# Fitting a helical minibinder to a protein kinase domain

The starting design was a 77-residue minibinder with four helices, modelled against a sequence from a protein kinase domain-containing protein of bony vertebrates (Euteleostomi).

Target sequence: MPFGCISVRNEKTYNCFSDITDKYEIGQLLCAKEFCEICLAREMQTDRVYVCKKFLKKDGRKVRRAAKNEIMILKMVNHPNILQLIDTFETKKEFYIIQELATGRRCI

Starting design: DEEDDEVLRTAIQIAISLIATGLAGEEGYEEWKKKAKEFSEKQKEKIKKVLEEFREEAEEKSKEFAKAFEKLIKMLQ

Co-folded model of the target and the binder:
Amino acid sequence: MPFGCISVRNEKTYNCFSDITDKYEIGQLLCAKEFCEICLAREMQTDRVYVCKKFLKKDGRKVRRAAKNEIMILKMVNHPNILQLIDTFETKKEFYIIQELATGRRCI
Amino acid sequence: DEEDDEVLRTAIQIAISLIATGLAGEEGYEEWKKKAKEFSEKQKEKIKKVLEEFREEAEEKSKEFAKAFEKLIKMLQ
Repeated sequence: MPFGCISVRNEKTYNCFSDITDKYEIGQLLCAKEFCEICLAREMQTDRVYVCKKFLKKDGRKVRRAAKNEIMILKMVNHPNILQLIDTFETKKEFYIIQELATGRRCI
Repeated sequence: DEEDDEVLRTAIQIAISLIATGLAGEEGYEEWKKKAKEFSEKQKEKIKKVLEEFREEAEEKSKEFAKAFEKLIKMLQ
């Protein structure tokens, strides 16, 4: 059920969940960590592959804080060897972080 | 070289993740301490330099993040 993807524009926020599936094809789970799940995301327009970190809000306050902290840090710092922050999304249930792959593209 | 760049990128992502998750307690620092032993002195210097830049950038916005970066830098000896 869509619930407010057309939210107030001046919410400096994350795209809603429907926006992520409009832009990315989310791949299988690569690994589950204490705070998030890691999977691949293929940007459909460019066919480029990225890392997607999914944080479930239901997993608690620490998980929600970790997601917000990582987004803040990634927007705050800049260096050629940082995995570039590509996109972020927030739905009612989840945060998503899309980043460059650590070892480049694995699509050989 | 390319291997050192890969190590640097990995170390930086680990550092960011540790700070983000709030693993600034002793357990989080034990993981960083273990990873630090895997780095050569040359790699440690590269990592320290980047983390120091991040510490300075964070100081303008969050003392807590800046303090966390500083702590990770100190643990690289």

The binder's first helix ran from the target's Asn81 to its Phe35. Along the way, binder Gln13 hydrogen-bonded to target Glu70 and Gln99, while binder Ile16, Ile19 and Ala20 lay against the target helix carrying Asn69, Ile73 and Leu74. From the third and fourth helices, binder Phe54 and Phe65 covered a largely nonpolar patch that included target Met72, Met76, Val77 and Ile82.

Every structure and outcome here came from computational prediction, and none from an experiment. All mutations were in the binder, and each variant was built on the current lead and compared with it.

## 1. R9M and Q13S

The variant carrying R9M and Q13S scored level with the starting design, which remained the lead. In the first helix, Met9 kept arginine's contact with target Asn81 and added Leu83. The short Ser13 gave up glutamine's hydrogen bonds and found no steady partner, so a gain may have offset a loss.

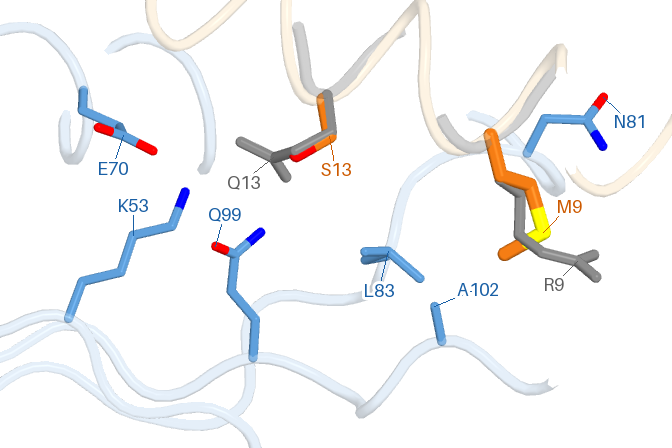
R9M and Q13S near target Glu70, Asn81, Leu83 and Gln99, with old side chains in gray, new ones in orange and target residues in blue. These views use one predicted model apiece and draw its polar contacts as dashes; the discussion ignores those that don't recur across predictions.

## 2. T21Q and E57M

Together, T21Q and E57M scored above the starting design and were carried forward. Binder Gln21 rested on target Phe35, as threonine had. In the third helix, Met57 exchanged glutamate's hydrogen bond to the backbone of target Asn78 for packing against Val77. A flexible, uncharged side chain plausibly suited that nonpolar surface, though neither mutation was tested alone.

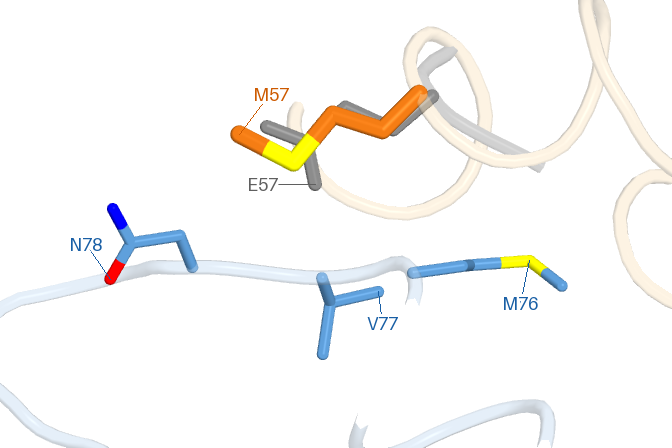
E57M beside target Met76, Val77 and Asn78.

## 3. R9T and Q13N

R9T with Q13N was expected to help, and this variant became the current lead. Binder Thr9 added a hydrogen bond to the existing contact with target Asn81. Asn13 dropped glutamine's bond to target Gln99 and its contact with Ile108, but bonded to the backbone of Asn81 and Leu83 and packed against Ile82. An amide can both donate and accept hydrogen bonds, and asparagine's shorter reach seemed to match this loop.

Farther along, binder Ala24 gained contacts with target Arg65 and Ala66, and binder Glu27 formed a salt bridge with target Lys62.

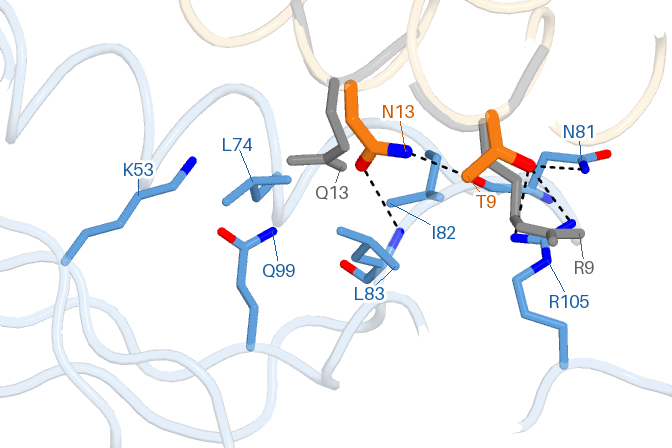
R9T and Q13N beside target Asn81, Ile82, Leu83 and Gln99.

## 4. E2D, I16T and F69Y

Combining E2D, I16T and F69Y scored below the current lead. Binder position 2 had no steady contact in either form. Thr16 still met target Ile73 and Leu74 but lost Ile82, and the binder's Tyr69, in the fourth helix, kept Ile73 but lost Val77. Both changes brought hydroxyl groups to a nonpolar surface, where shedding their water may have been costly.

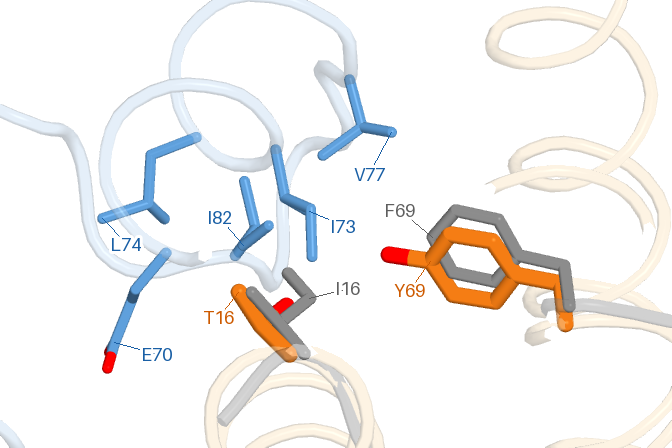
I16T and F69Y near target Ile73, Leu74, Val77 and Ile82.

## 5. L23Y and E53D

The pairing of L23Y and E53D was expected to hurt. Binder Leu23 had lain against target Asn69, whereas Tyr23 only grazed Glu34 and Phe35. Asp53 lost a faint contact with target His79. Elsewhere, binder Asn13 and Ser17 lost hydrogen bonds to target Leu83 and Lys53, respectively, suggesting that the first helix had shifted.

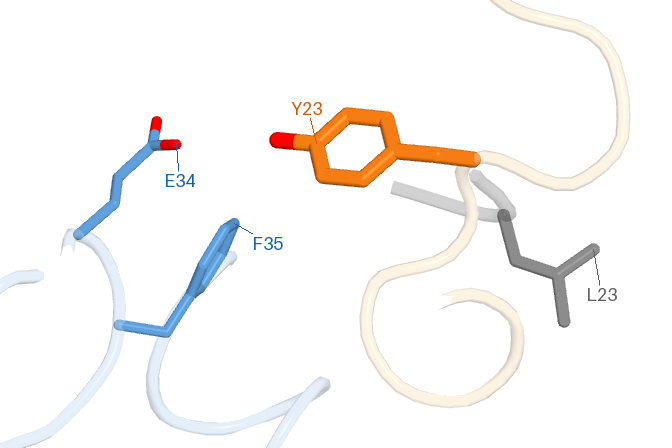
L23Y near target Glu34 and Phe35, with the old binder superimposed on the new pose.

## 6. L23Q, A24L and F69M

With L23Q, A24L and F69M, the design scored below the current lead. Binder Gln23 left target Asn69, and Met69 retained only a light touch on Val77. Leu24 made none of alanine's contacts with target Lys62, Arg65 and Ala66, perhaps because it was too large to sit so close. Binder Asn13 also lost both bonds to the target backbone.

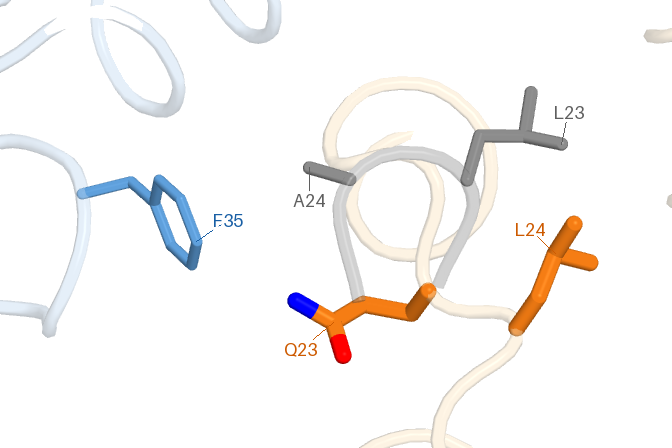
L23Q and A24L near target Phe35, with the old binder overlaid on the new pose.

## 7. Q21Y and M57T

Q21Y and M57T were jointly expected to hurt. Binder Tyr21 actually gained contacts, reaching beyond target Phe35 to Phe55 and Ala66 and hydrogen-bonding to Glu70. Thr57 met target Met76 in place of Val77. However, binder Ser17, Glu27 and Phe69 lost their links to target Lys53, Lys62 and Ile73, respectively, which may have outweighed the local gain.

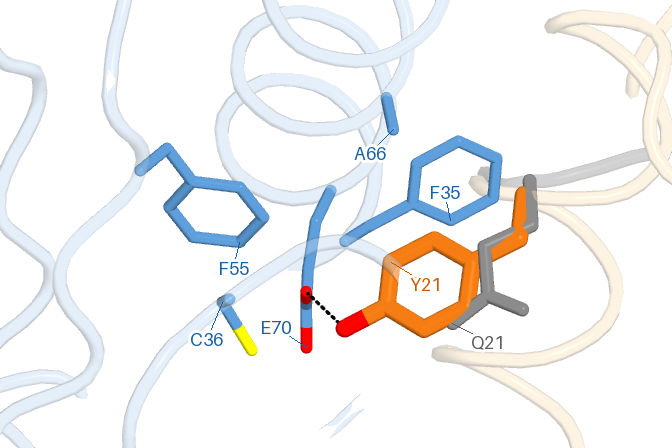
Q21Y among target Phe35, Phe55, Ala66 and Glu70.

## 8. D5E, I16L and L23F

The variant with D5E, I16L and L23F scored far below the current lead. Binder Glu5 preserved a hydrogen bond to target Asn81, but Phe23 had no steady partner. Leu16 kept target Ile82 while losing Ile73 and Leu74, so its different branching may have fitted less well. Binder Thr9 and Asn13 also lost part of their hold on the target loop.

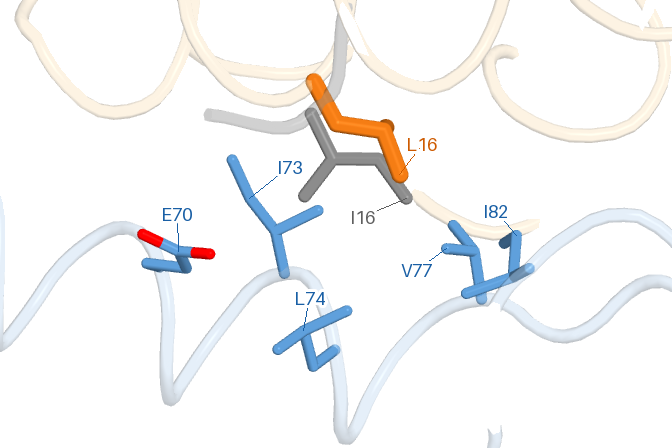
I16L near target Ile73, Leu74 and Ile82.

## 9. A24G and A58F

A24G plus A58F scored below the current lead. In the third helix, Phe58 spread over target Ile73, Met76 and Val77, where alanine had only brushed Met76. Gly24, however, lost all of alanine's contacts, and binder Ser17 and Glu27 lost their polar links to the target. Removing the methyl group may have cost both packing and helix stability.

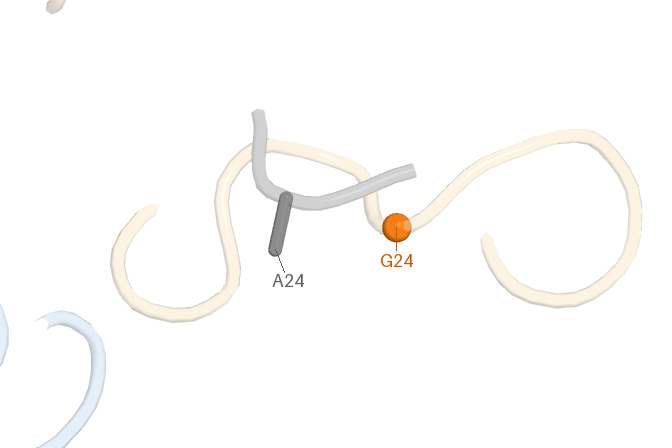
A24G, with the old binder superimposed on the new pose and no target residue near enough to draw.

## 10. E56S, A58V and F65I

Introducing E56S, A58V and F65I was expected to help, and all three entered the current lead. Binder position 56 had no steady target contact before or after. Val58 turned a marginal touch on target Met76 into real packing. Ile65 kept target Met72, Ile73 and Met76 but released Asn69, and binder Phe69 lost Val77. A snugger fit around Met76 was a possible explanation, although no mutation was isolated.

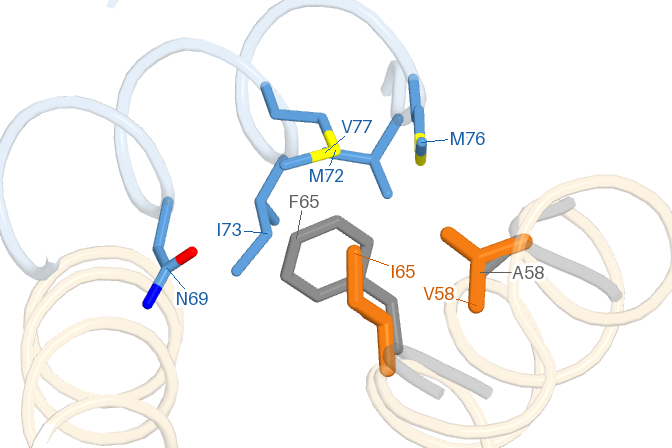
A58V and F65I beside target Met72, Ile73 and Met76.

## 11. L23Y and K61E

L23Y, this time with K61E, scored far below the current lead. Binder Glu61 still lay against target Met76 despite the reversed charge. Tyr23 met target Arg65 instead of Asn69, and binder Asn13 lost both backbone bonds and its contact with Ile82. As before, a ring at position 23 coincided with disruption far along the helix.

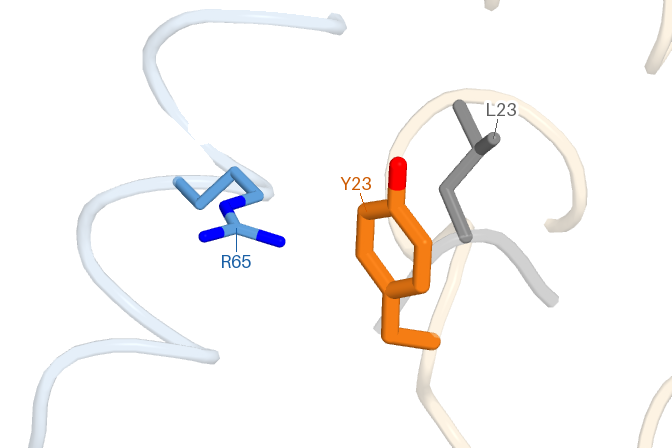
L23Y beside target Arg65, with the old binder overlaid on the new pose.

## 12. L8V and Q21P

L8V and Q21P were expected to hurt considerably. Binder Val8 still met target Asn81, while Pro21 kept Phe35 and added Ala66. Although binder Ile65 gained target Asn69, binder Ser17, Ile19 and Leu23 lost Glu70, Ile73 and Asn69, respectively. Proline lacks the backbone hydrogen needed for helical bonding and probably distorted this stretch.

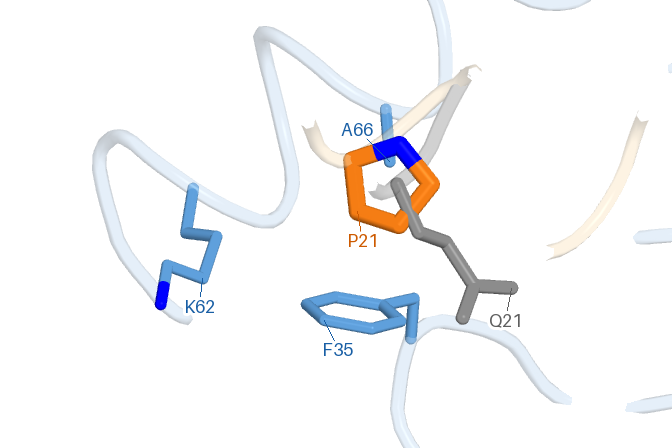
Q21P near target Phe35, Lys62 and Ala66.

## 13. N13S, E27P and M57R

The combination of N13S, E27P and M57R scored below the current lead. Binder Ser13 only grazed target Lys53, apparently unable to replace asparagine's bonds to the loop. Pro27 lost the salt bridge to target Lys62, though binder Glu26 took it over and a like-charge approach to target Glu34 disappeared. Arg57 traded packing on target Val77 for weak contacts with Met76 and Asn78.

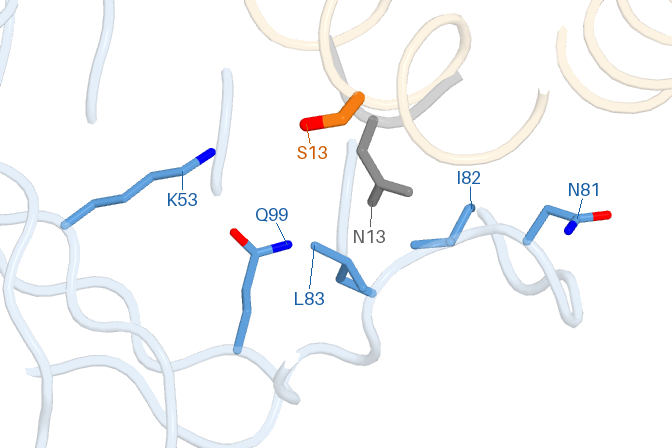
N13S near target Lys53, Asn81, Ile82 and Leu83.

## 14. I16V and I65F

With I16V and I65F, the variant scored about even with the current lead and was not adopted. Binder Val16, nonpolar and beta-branched like isoleucine, kept target Ile73, Leu74 and Ile82. The restored Phe65 regained target Asn69, while binder Leu23 lost it. Both positions appeared to tolerate these swaps, at least together.

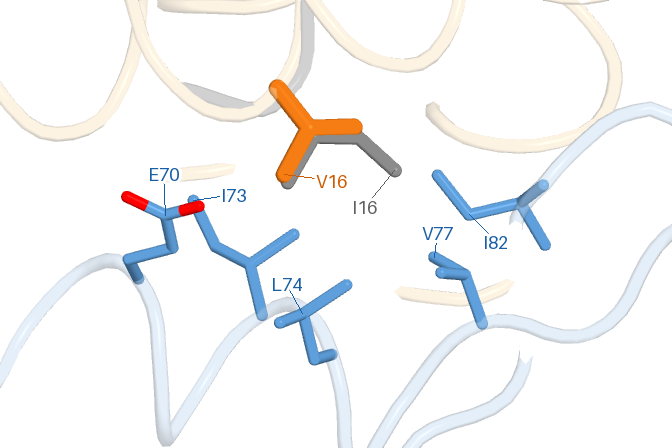
I16V among target Ile73, Leu74 and Ile82.

## 15. A24V and Q43Y

A24V with Q43Y was expected to hurt. Binder Val24 kept target Lys62 and Arg65 but lost Ala66, while position 43 made no steady contact either way. Valine's bulk or weaker helix preference may have mattered, but the small change in contacts did not settle the cause.

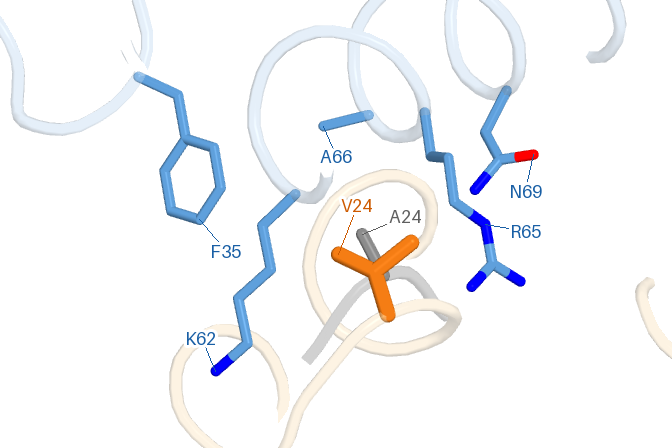
A24V beside target Lys62, Arg65 and Ala66.

## 16. T9N and A20Y

The variant bearing T9N and A20Y scored far below the current lead. No reliable placement of the binder emerged, so new contacts could not be read. In the lead, Thr9 bonded to target Asn81, and Ala20 sat against target Asn69 and Glu70 with a backbone hydrogen bond to Asn69. Such a close approach probably left no room for tyrosine.

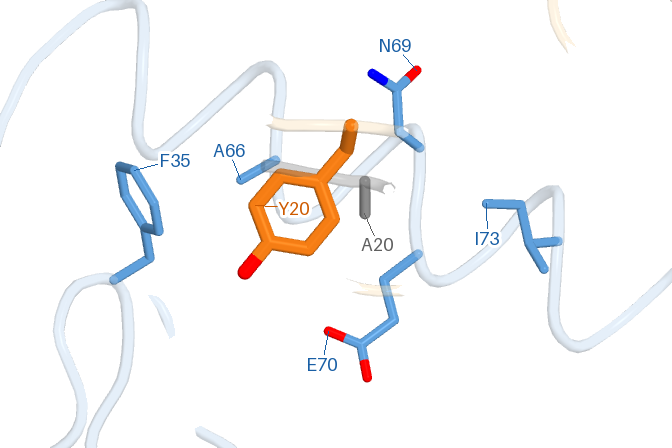
A20Y with target Asn69, Glu70 and Ile73.

## 17. A20Q, A24V and S62Q

A20Q, A24V and S62Q were expected to hurt greatly, and the binder's position was again uncertain. Its Ser62, in a loop, had made only glancing contact with target Met76. The other mutations enlarged two alanines that faced the target helix, which plausibly kept the helices apart.

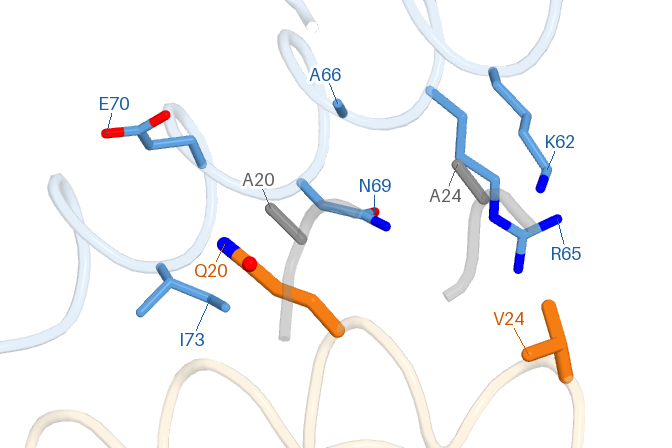
A20Q and A24V with target Lys62, Arg65, Ala66, Asn69 and Glu70.

## What this target wants from a binder

The best design was variant 10, carrying R9T, Q13N, T21Q, E56S, E57M, A58V and F65I. It scored far above the start, with a confidently predicted interface.

Final design: DEEDDEVLTTAINIAISLIAQGLAGEEGYEEWKKKAKEFSEKQKEKIKKVLEEFRSMVEEKSKEIAKAFEKLIKMLQ

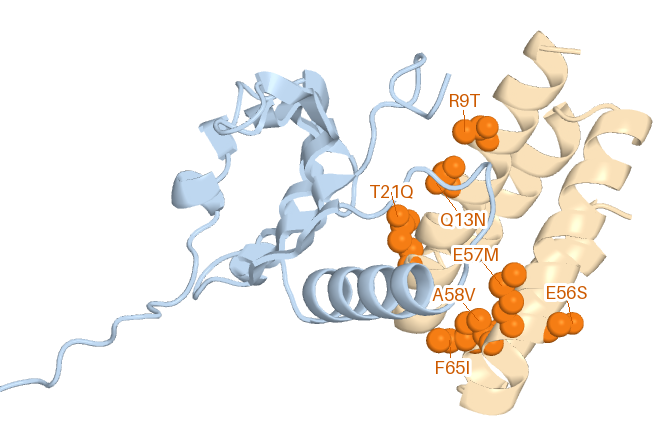
The whole final complex, with the target in pale blue, the binder in pale orange and side chains that differ from the start as orange spheres.

Because mutations always came in groups, preferences at single positions remained inferences. Along the first helix, the predictions favored compact polar side chains: binder Asp5, Thr9 and Asn13 for the target's Asn81 to Leu83 loop, and binder Ser17 for target Lys53 and Glu70. They favored isoleucine or valine at binder position 16, against target Ile73, Leu74 and Ile82. Where the helices met closely, they favored alanine at binder positions 20 and 24, with Leu23 alongside and Glu27 paired with target Lys62.

Over the target's Met72, Ile73, Met76 and Val77, the predictions favored nonpolar cover from binder Phe54, Met57, Val58, Phe69 and either isoleucine or phenylalanine at 65. They argued against enlarging binder positions 20 and 24, placing a ring at 23, or putting proline at 21 or glycine at 24. Extra contacts at one position were not enough when the first helix lost its hold elsewhere.